The surface covered by this binder was a patch of helices and adjoining loops, where hydrophobic side chains lay among serines and charged residues. It belonged to a carrier domain-containing protein from Actinomycetes.

The target sequence was: MAEDSVLRAVVAAVREVAPGAEVFDDTPLIAHRIVDSLSLLSLVSLLEKEFPVTIRDAEILPANFESPLAIRAFLKTKGC

The binder, an antibody Fv, began as: VH: QVQLVQSGAEVKKPGASVKVSCKGSGYIFFLDITHWVRQAPGQRLEWIGEILLSFGLYKYNQKFKGRVTLTVDISASTAYMELSSLRSEDTAVYYCARYLYRKKDYIWGQGTLVTVSS VL: DVVMTQSPLSLPVTPGEPASISCRSSQSVDHPKGKYHLNWYLQKPGQSPQLLIYGGSKPMSGVPDRFSGSGSGTDFTLKISRVEAEDVGVYYCMQISRSSSTFGQGTKVEIK

This is the structural model for those sequences.
């Protein structure tokens, strides 16, 4: 499988806001409480900087942030 | 400018419950985090808990486990804190604070005095 | 639970002089299993608390540059380079972890 540089950057971003957590492409970030209220919002901010995109409030939904793969799919809708 | 307005002072007997409201002016609670903090007379600030309803993320201070319930009514832009089985030690000013996601800033309600006495 | 210890608890100052407030946590703020943030609040007499410094050292918008925060791990300091009359009140440090949040005891700053 070709390396997905966006997905790798997403996984790296999650690891930055949740240091010490075991994070894979399909890891349930919300259900396993790998992110909490502050780290979720930090993650959104980090993604906006990393992928110069604007993430609207209405787009910050559990379905878009439930895993690194979900975030990757969401970023594809933003042109990434 | 967003403001938080809390419900008025309450006098309660031991064993009763109190529900304090915190209404935000014309705004969506969707991504904001609502925190609850109290301050007994002459004492330090004490964190009670927080809620971010949109993601089902909430935390409670273990000291209040089983006695505190935090809820949000998004359509009314209002957060609630209910504290049950009141004791005299629960006499305090109760504050709500909202972390404004887009501003990276906190705003505070004016406080609600809850007095628990026999 | 993380215990936050402030010193001093009372700090009488002369206007124009510096002030320094220490905050120590019982666990490292940077611990890998518990991501911590360290905030400083000021509660002026008769008012709600207001956030001054977040993330240990980052000032909030509109906070005068005489306020600075420093420290890491377990030891943090809030400094006021030249105290003004409007700076009186109780200063609190607060840690925010994934499991809970905890305030220090407060430091009452008042004019001599």
């Amino acid at each position: 499988m070709a390396e997905d540089s966006v997905l790798r950057a997403v996984v790296a971003a999650v690891r930055e806001v949740a240091p010490g957590a075991e994070v894979f492409d399909d890891t349930p970030l919300i259900a396993h409480r790998i992110v909490d209220s502050l780290s979720l919002l930090s993650l959104v901010s980090l993604l906006e900087k990393e992928f110069p995109v604007t993430i609207r409030d209405a787009e910050i939904l559990p379905a878009n942030f439930e895993s690194p793969l979900a975030i990757r799919a969401f970023l594809k809708t933003k042109g990434c | 400018q967003v403001q938080l307005v809390q419900s008025g002072a309450e006098v309660k007997k031991p064993g009763a419950s109190v529900k304090v409201s915190c209404k935000g002016s014309g705004y969506i609670f969707f991504l904001d985090i609502t925190h609850w903090v109290r301050q007994a007379p002459g004492q330090r600030l004490e964190w009670i808990g927080e809620i971010l309803l949109s993601f089902g993320l909430y935390k409670y201070n273990q000291k209040f486990k089983g006695r505190v319930t935090l809820t949000v009514d998004i359509s009314a832009s209002t957060a609630y804190m209910e504290l049950s089985s009141l004791r005299s030690e629960d006499t305090a000013v109760y504050y709500c604070a909202r972390y404004l996601y887009r501003k990276k800033d906190y705003i505070w309600g004016q406080g609600t005095l809850v007095t628990v006495s026999s | 639970d993380v215990v936050m210890t402030q010193s001093p608890l009372s700090l009488p100052v002369t206007p124009g002089e510096p002030a320094s407030i220490s905050c120590r946590s019982s666990q490292s703020v940077d611990h890998p299993k518990g991501k911590y943030h360290l905030n400083w609040y000021l509660q002026k007499p008769g008012q709600s608390p207001q956030l001054l410094i977040y993330g240990g050292s980052k000032p909030m918008s509109g906070v005068p540059d005489r306020f600075s925060g420093s420290g890491s791990g377990t030891d943090f300091t809030l400094k006021i380079s030249r105290v003004e009359a409007e700076d009186v009140g109780v200063y609190y440090c607060m840690q925010i972890s994934r499991s809970s949040s905890t305030f220090g005891q407060g430091t009452k700053v008042e004019i001599k």

We mark its heavy and light chains H: and L:, and leave target residues unprefixed. Numbering runs sequentially along each chain, rather than by an antibody scheme. Every structure and outcome here reflects a prediction of the interface, not a laboratory measurement.

## Mutant 1: H:99

When we introduced Y to M at position H:99, in CDR-H3, we saw tighter predicted binding. The starting design could not be placed reliably on the target, whereas this one could, with H:M99 resting against L38. A slimmer, flexible side chain may have fitted beside that leucine better than a rigid ring. We kept the change.

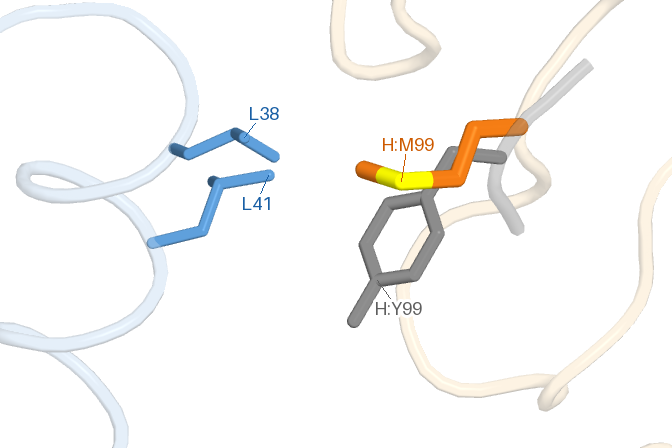
Y to M at H:99, with the old side chain gray, the new one orange, and target residues L38 and L41 blue. These views use one predicted model apiece and draw its polar contacts as dashes; the description keeps to bonds found in a majority of the models.

## Mutant 2: H:30, H:52, H:101

The status of F to P at position H:30, L to Y at H:52 and Y to E at H:101 was diminished predicted affinity versus the best design so far. Previously, H:F30 had grazed D57, H:L52 had met S37, and H:Y101 had leaned on L41, D57 and I60. Now no dependable arrangement emerged. Placing a glutamate near acidic D57 was one possible cause among three.

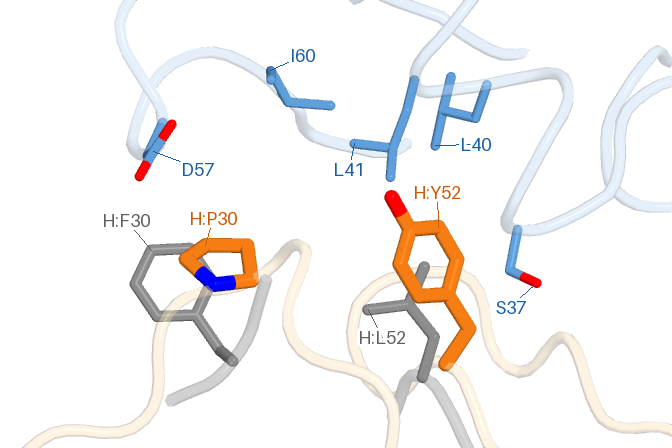
L to Y at H:52 and F to P at H:30, with target S37, L40, L41, D57 and I60.

## Mutant 3: H:55, H:58

The binder with F to R at position H:55 and Y to F at H:58, both in CDR-H2, was a much weaker predicted hit. H:Y58 had only brushed R33, but H:F55 had nestled among I30, L40, I60, L61 and P62. The mutant's placement became uncertain, plausibly because a charged arginine suited that hydrophobic cluster poorly.

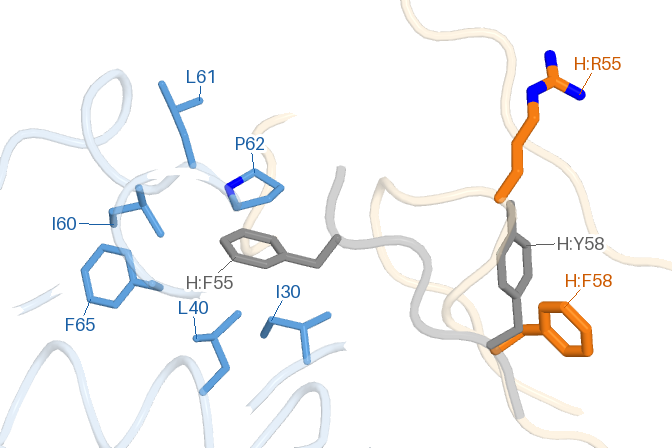
F to R at H:55 and Y to F at H:58, overlaid on the earlier pose, with target I30, L40, I60, L61, P62 and F65.

## Mutant 4: H:33, H:52, H:99

When we introduced I to D at position H:33, L to N at H:52 and M to R at H:99, modelled binding was far looser. The first two residues had touched S37, and the third L38. With all three turned polar or charged, the binder had no settled position, suggesting that this helix favored nonpolar partners.

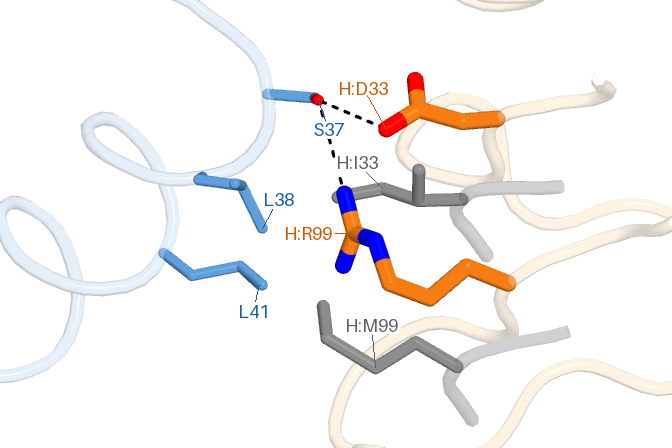
M to R at H:99 and I to D at H:33, with target S37, L38 and L41.

## Mutant 5: H:54, H:101, L:98

For S to A at position H:54, Y to L at H:101 and R to H at L:98, the verdict was reduced predicted affinity. H:S54 had skimmed P62, H:Y101 had covered L41, D57 and I60, and L:R98, in CDR-L3, had hydrogen-bonded to the backbone of R33 and I34. No reliable placement survived. Histidine may have lacked arginine's reach, though its effect was not isolated.

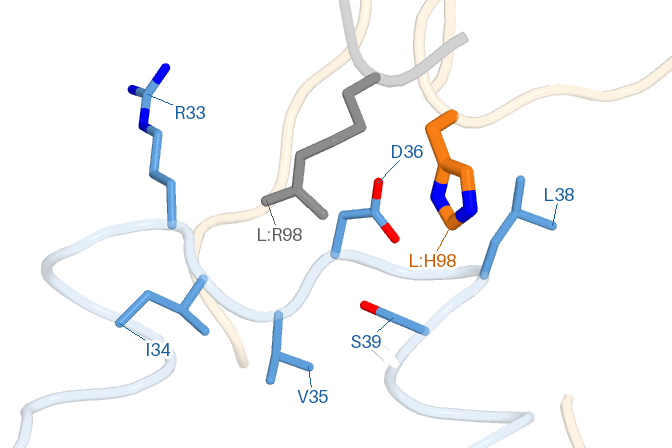
R to H at L:98, with the target stretch from R33 to S39.

## Mutant 6: H:31, L:32

The binder with L to F at position H:31 and P to I at L:32 was a far stronger predicted hit. In CDR-H1, the leucine had touched D57 and I60, while the phenylalanine lay against D57, A58 and L61. In CDR-L1, a glancing contact with P19 gave way to packing against E16, V17 and L46.

Added hydrophobic contact on two fronts apparently outweighed the losses, as H:M99 left L38 and H:Y101 left D57 and I60. We carried both changes forward.

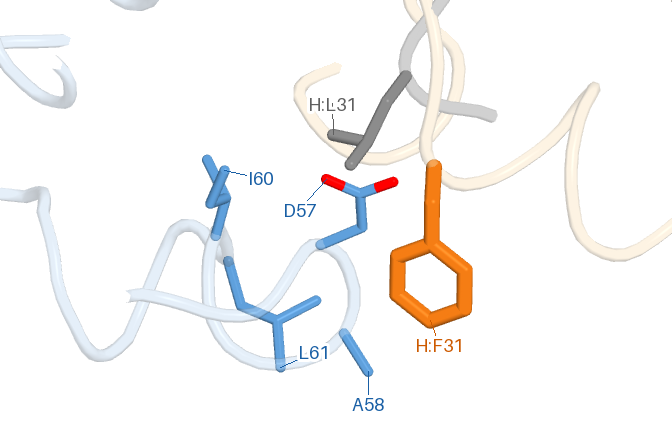
L to F at H:31, with target D57, A58, I60 and L61.

## Mutant 7: H:103, L:98

With K to S at position H:103 and R to H at L:98, we saw looser computed binding. The lysine's salt bridge to D57 dwindled to a faint touch. The histidine hydrogen-bonded to D36 and rested on D36 and L38, but gave up arginine's bonds to the R33 and I34 backbone. Either loss could have mattered.

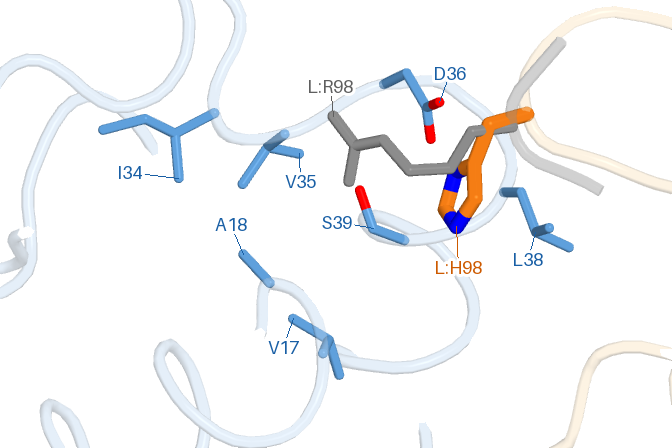
R to H at L:98, with target I34, V35, D36, L38 and S39.

## Mutant 8: L:33

The status of K to F at position L:33, in CDR-L1, was diminished predicted affinity. Both side chains lay against E16 and L46, so the contacts alone did not explain it. Perhaps lysine's positive charge had been useful near acidic E16.

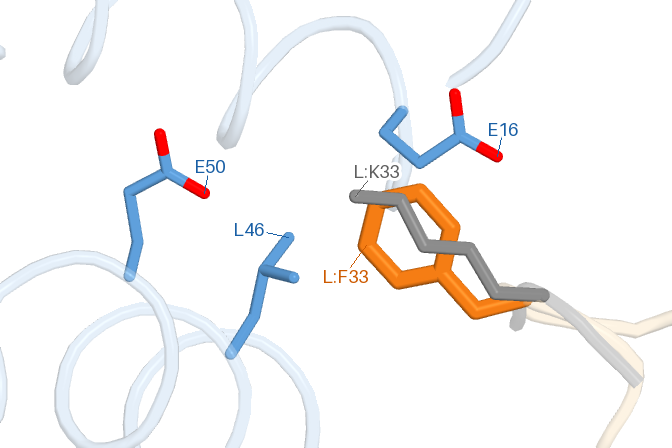
K to F at L:33, with target E16, L46 and E50.

## Mutant 9: H:33, H:103

The binder with I to N at position H:33 and K to H at H:103 was expected to be a much weaker hit. The isoleucine had sat against S37 and L41, and the lysine had paired with D57. A polar amide and a mostly neutral histidine were probably poor substitutes, and the complex no longer took a definite form.

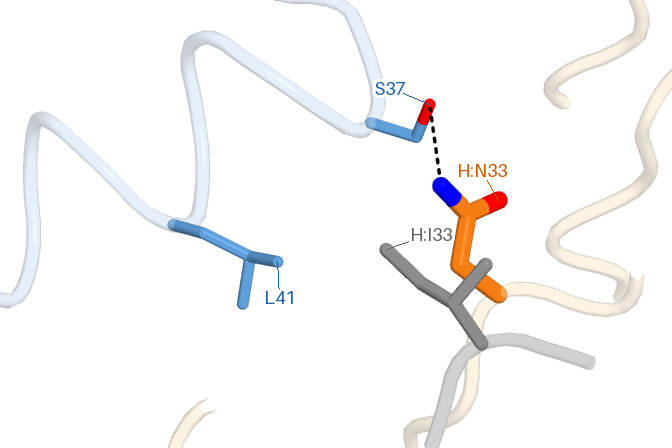
I to N at H:33, with target S37 and L41.

## Mutant 10: H:29

When we introduced F to S at position H:29, predicted binding became far looser. The phenylalanine had made no lasting target contact, and the serine actually gained a hydrogen bond to D57. However, H:F31 shifted from A58 and L61 to L40, L41 and I60, and H:F55 lost F65. The ring had probably braced CDR-H1 from within, positioning its neighbors.

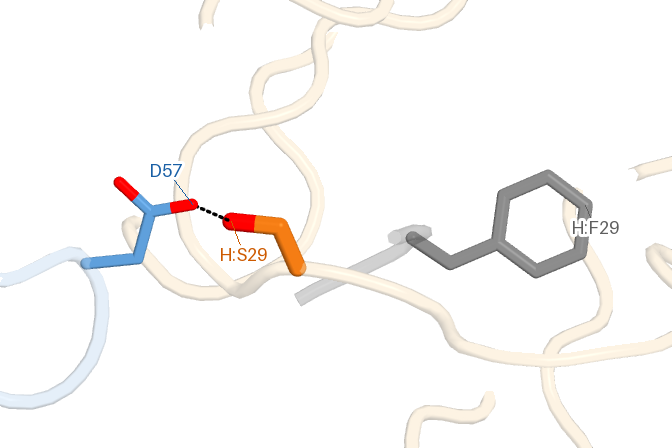
F to S at H:29, with target D57 and the old binder overlaid on the new pose.

## Mutant 11: H:57, L:32

For L to H at position H:57 and I to M at L:32, the verdict was sharply reduced computed affinity. H:L57 had rested on D36, and L:I32 on E16, V17 and L46. Afterwards the binder could not be placed with confidence. Histidine's polarity, methionine's flexibility, or both might have spoiled the fit.

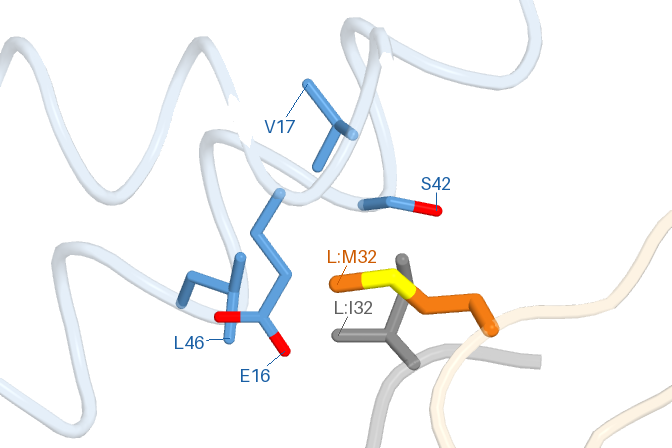
I to M at L:32, with target E16, V17, S42 and L46.

## Mutant 12: H:59

The binder with K to R at position H:59, in CDR-H2, was a weaker predicted hit than the best design so far. Lysine had lightly touched D36 and S37, while arginine brushed only S37. That small difference hardly explained the result, but keeping the charge was evidently not enough.

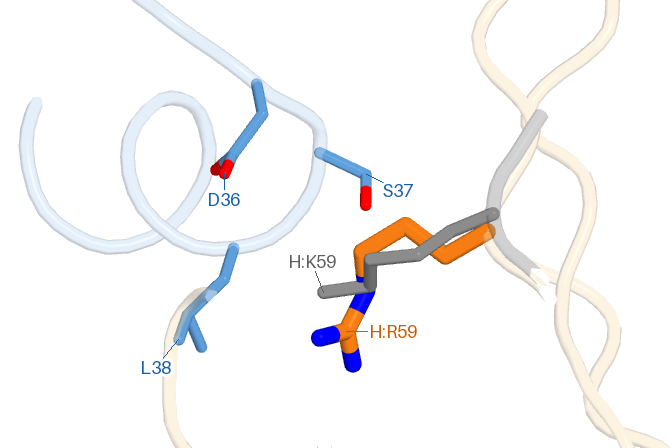
K to R at H:59, with target D36, S37 and L38.

## Mutant 13: H:57

When we introduced L to N at position H:57, we saw far looser modelled binding. Leucine had lain against D36, and this change alone left the binder without a trustworthy pose. Since asparagine is not much smaller, nonpolar character seemed to matter here, even beside an acidic residue.

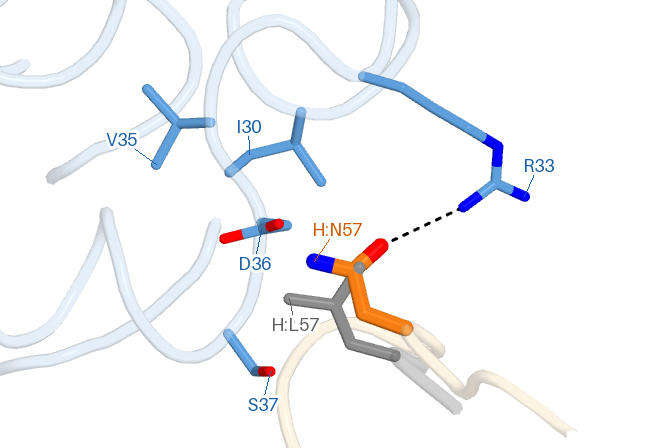
L to N at H:57, with target I30, R33, V35, D36 and S37.

## Mutant 14: H:103

The status of K to Y at position H:103 was roughly retained predicted affinity. Tyrosine made no persistent target contact, but neighboring H:K104 took over the salt bridge to D57. The loop apparently could supply that charge from another position. We stayed with lysine.

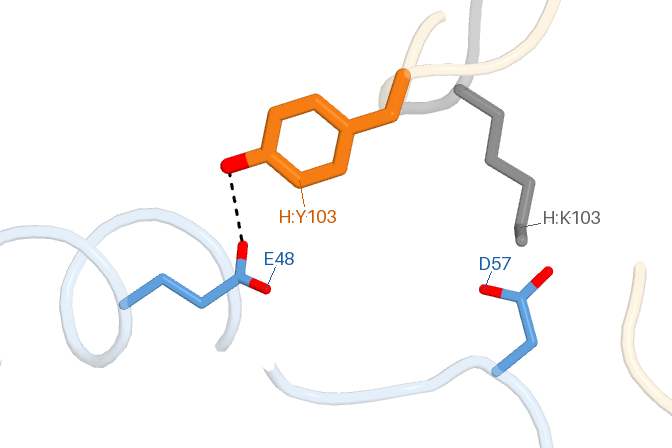
K to Y at H:103, with target E48 and D57.

## Mutant 15: H:52, H:54, L:60

The binder with L to F at position H:52, S to V at H:54 and M to A at L:60 was a stronger predicted hit. Where leucine had just reached L40, H:F52 pressed against S37 and L40. H:V54 added L61 to light contacts with I60 and P62, and elsewhere H:L100 gained L38. L:60, in CDR-L2, had no consistent contact before or after. Fuller hydrophobic packing by CDR-H2 was a plausible explanation, and we kept all three changes.

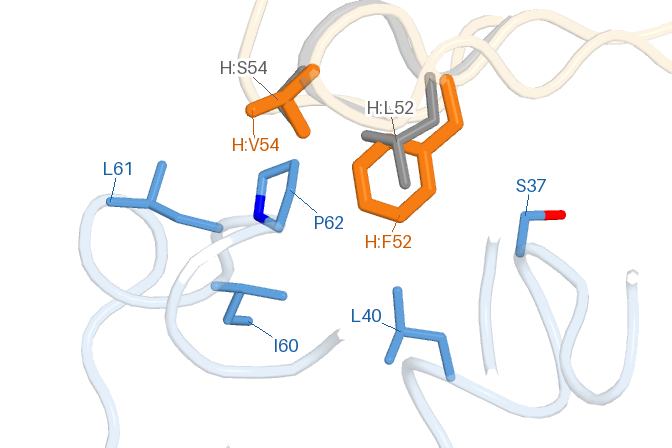
L to F at H:52 and S to V at H:54, with target S37, L40, I60, L61 and P62.

## Mutant 16: H:34, H:58, H:101

With T to I at position H:34, Y to T at H:58 and Y to L at H:101, we saw looser predicted binding. None of these positions had steadily engaged the target in the best design so far. H:L101 now reached L41 and D57, but H:I33 lost L41 and H:L100 lost L38. The new contacts may have come at the expense of better ones.

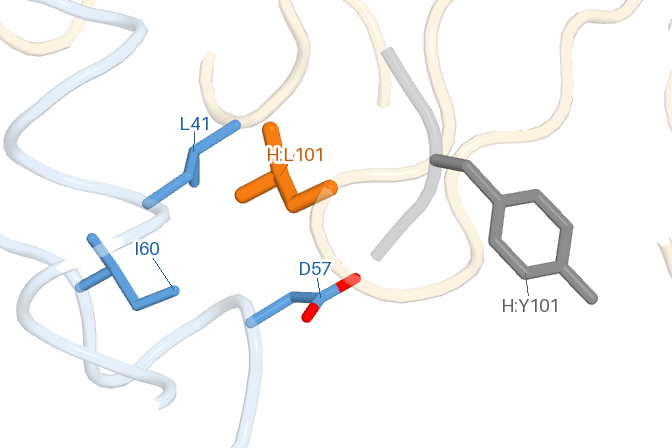
Y to L at H:101, with target L41, D57 and I60 and the old binder overlaid on the new pose.

## Mutant 17: H:31, H:100, L:98

For F to Y at position H:31, L to G at H:100 and R to Y at L:98, the verdict was greatly diminished predicted affinity. H:Y31 preserved the contacts with A58 and L61, but glycine gave up L38. L:Y98 lay on D36, L38 and S39 without the backbone bonds to R33 and I34. Those losses were the likelier culprits, and a new contact between L:K33 and L46 did not compensate.

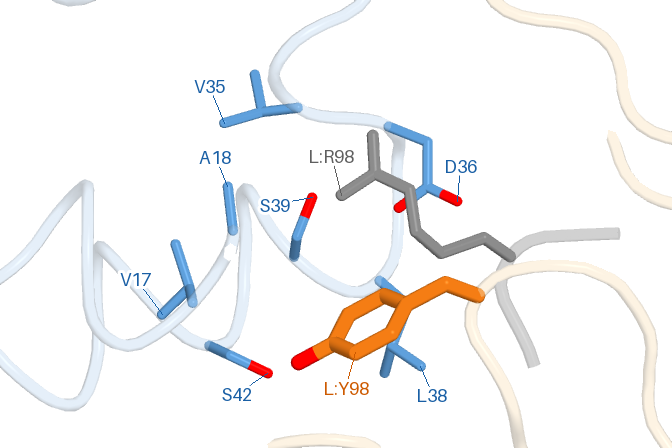
R to Y at L:98, with target V35, D36, L38 and S39.

## Mutant 18: H:29, L:33

The binder with F to S at position H:29 and K to F at L:33 was a far weaker predicted hit. Neither residue at H:29 held a target contact. L:F33 touched E16 and L46 but lacked the salt bridge that lysine by now made to E16. H:Y101 gained L41, while H:L100 lost L38. Each change had been unfavorable alone, and combining them brought no rescue.

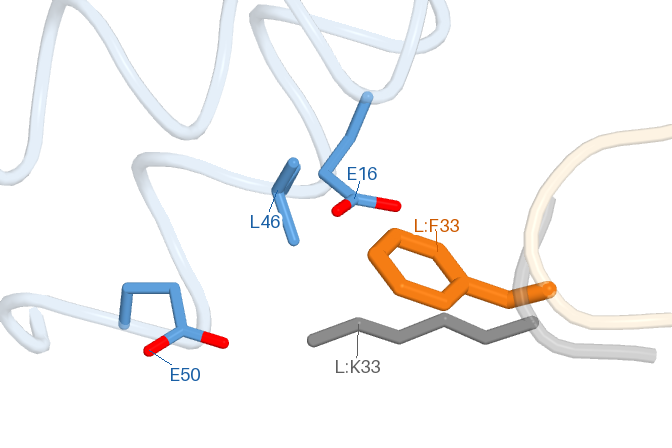
K to F at L:33, with target E16, L46 and E50.

## What the predictions favored

The best design overall was mutant 15, which had a confidently modelled interface and was predicted to bind far better than the start. Its changes were H:F31, H:F52, H:V54, H:M99, L:I32 and L:A60.

Its sequence was: VH: QVQLVQSGAEVKKPGASVKVSCKGSGYIFFFDITHWVRQAPGQRLEWIGEIFLVFGLYKYNQKFKGRVTLTVDISASTAYMELSSLRSEDTAVYYCARMLYRKKDYIWGQGTLVTVSS VL: DVVMTQSPLSLPVTPGEPASISCRSSQSVDHIKGKYHLNWYLQKPGQSPQLLIYGGSKPASGVPDRFSGSGSGTDFTLKISRVEAEDVGVYYCMQISRSSSTFGQGTKVEIK

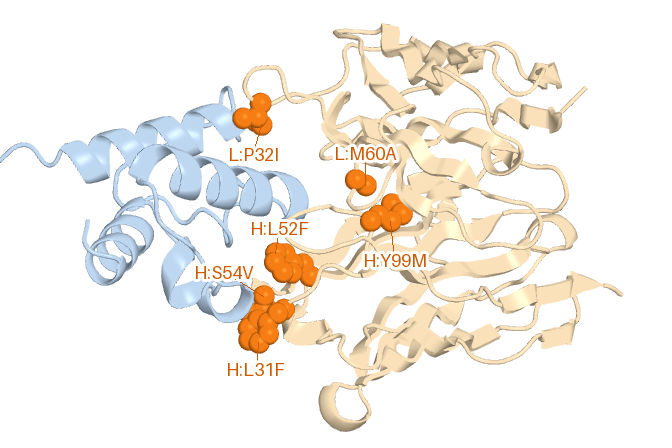
The final complex, with the target pale blue, the binder pale orange, and side chains differing from the start as orange spheres.

The predictions favored a hydrophobic center. An aromatic H:F55 sat among I30, L40, I60, L61, P62 and F65, joined by H:F31 on A58 and L61, and H:F52 on S37 and L40. Aliphatic side chains extended it: H:I33 on S37 and L41, H:L57 on D36, L:I32 on V17, and H:L100 and L:I96 on L38, alongside L:H37.

Around that center, they favored positive charges facing the target's acids, with H:K59 at D36, H:R102 at E48 and D57, H:K103 at E48, and L:K33 at E16. Hydrogen bonds tied H:E50 to S37, H:R102 to the I55 backbone, and the long L:R98 to the R33 and I34 backbone. Several of these roles rested on modelled contacts or grouped changes rather than single substitutions.

The predictions argued against making the packing positions polar, replacing the lysines at L:33 and H:59, and shrinking H:F29, which seemed to support the interface without touching the target.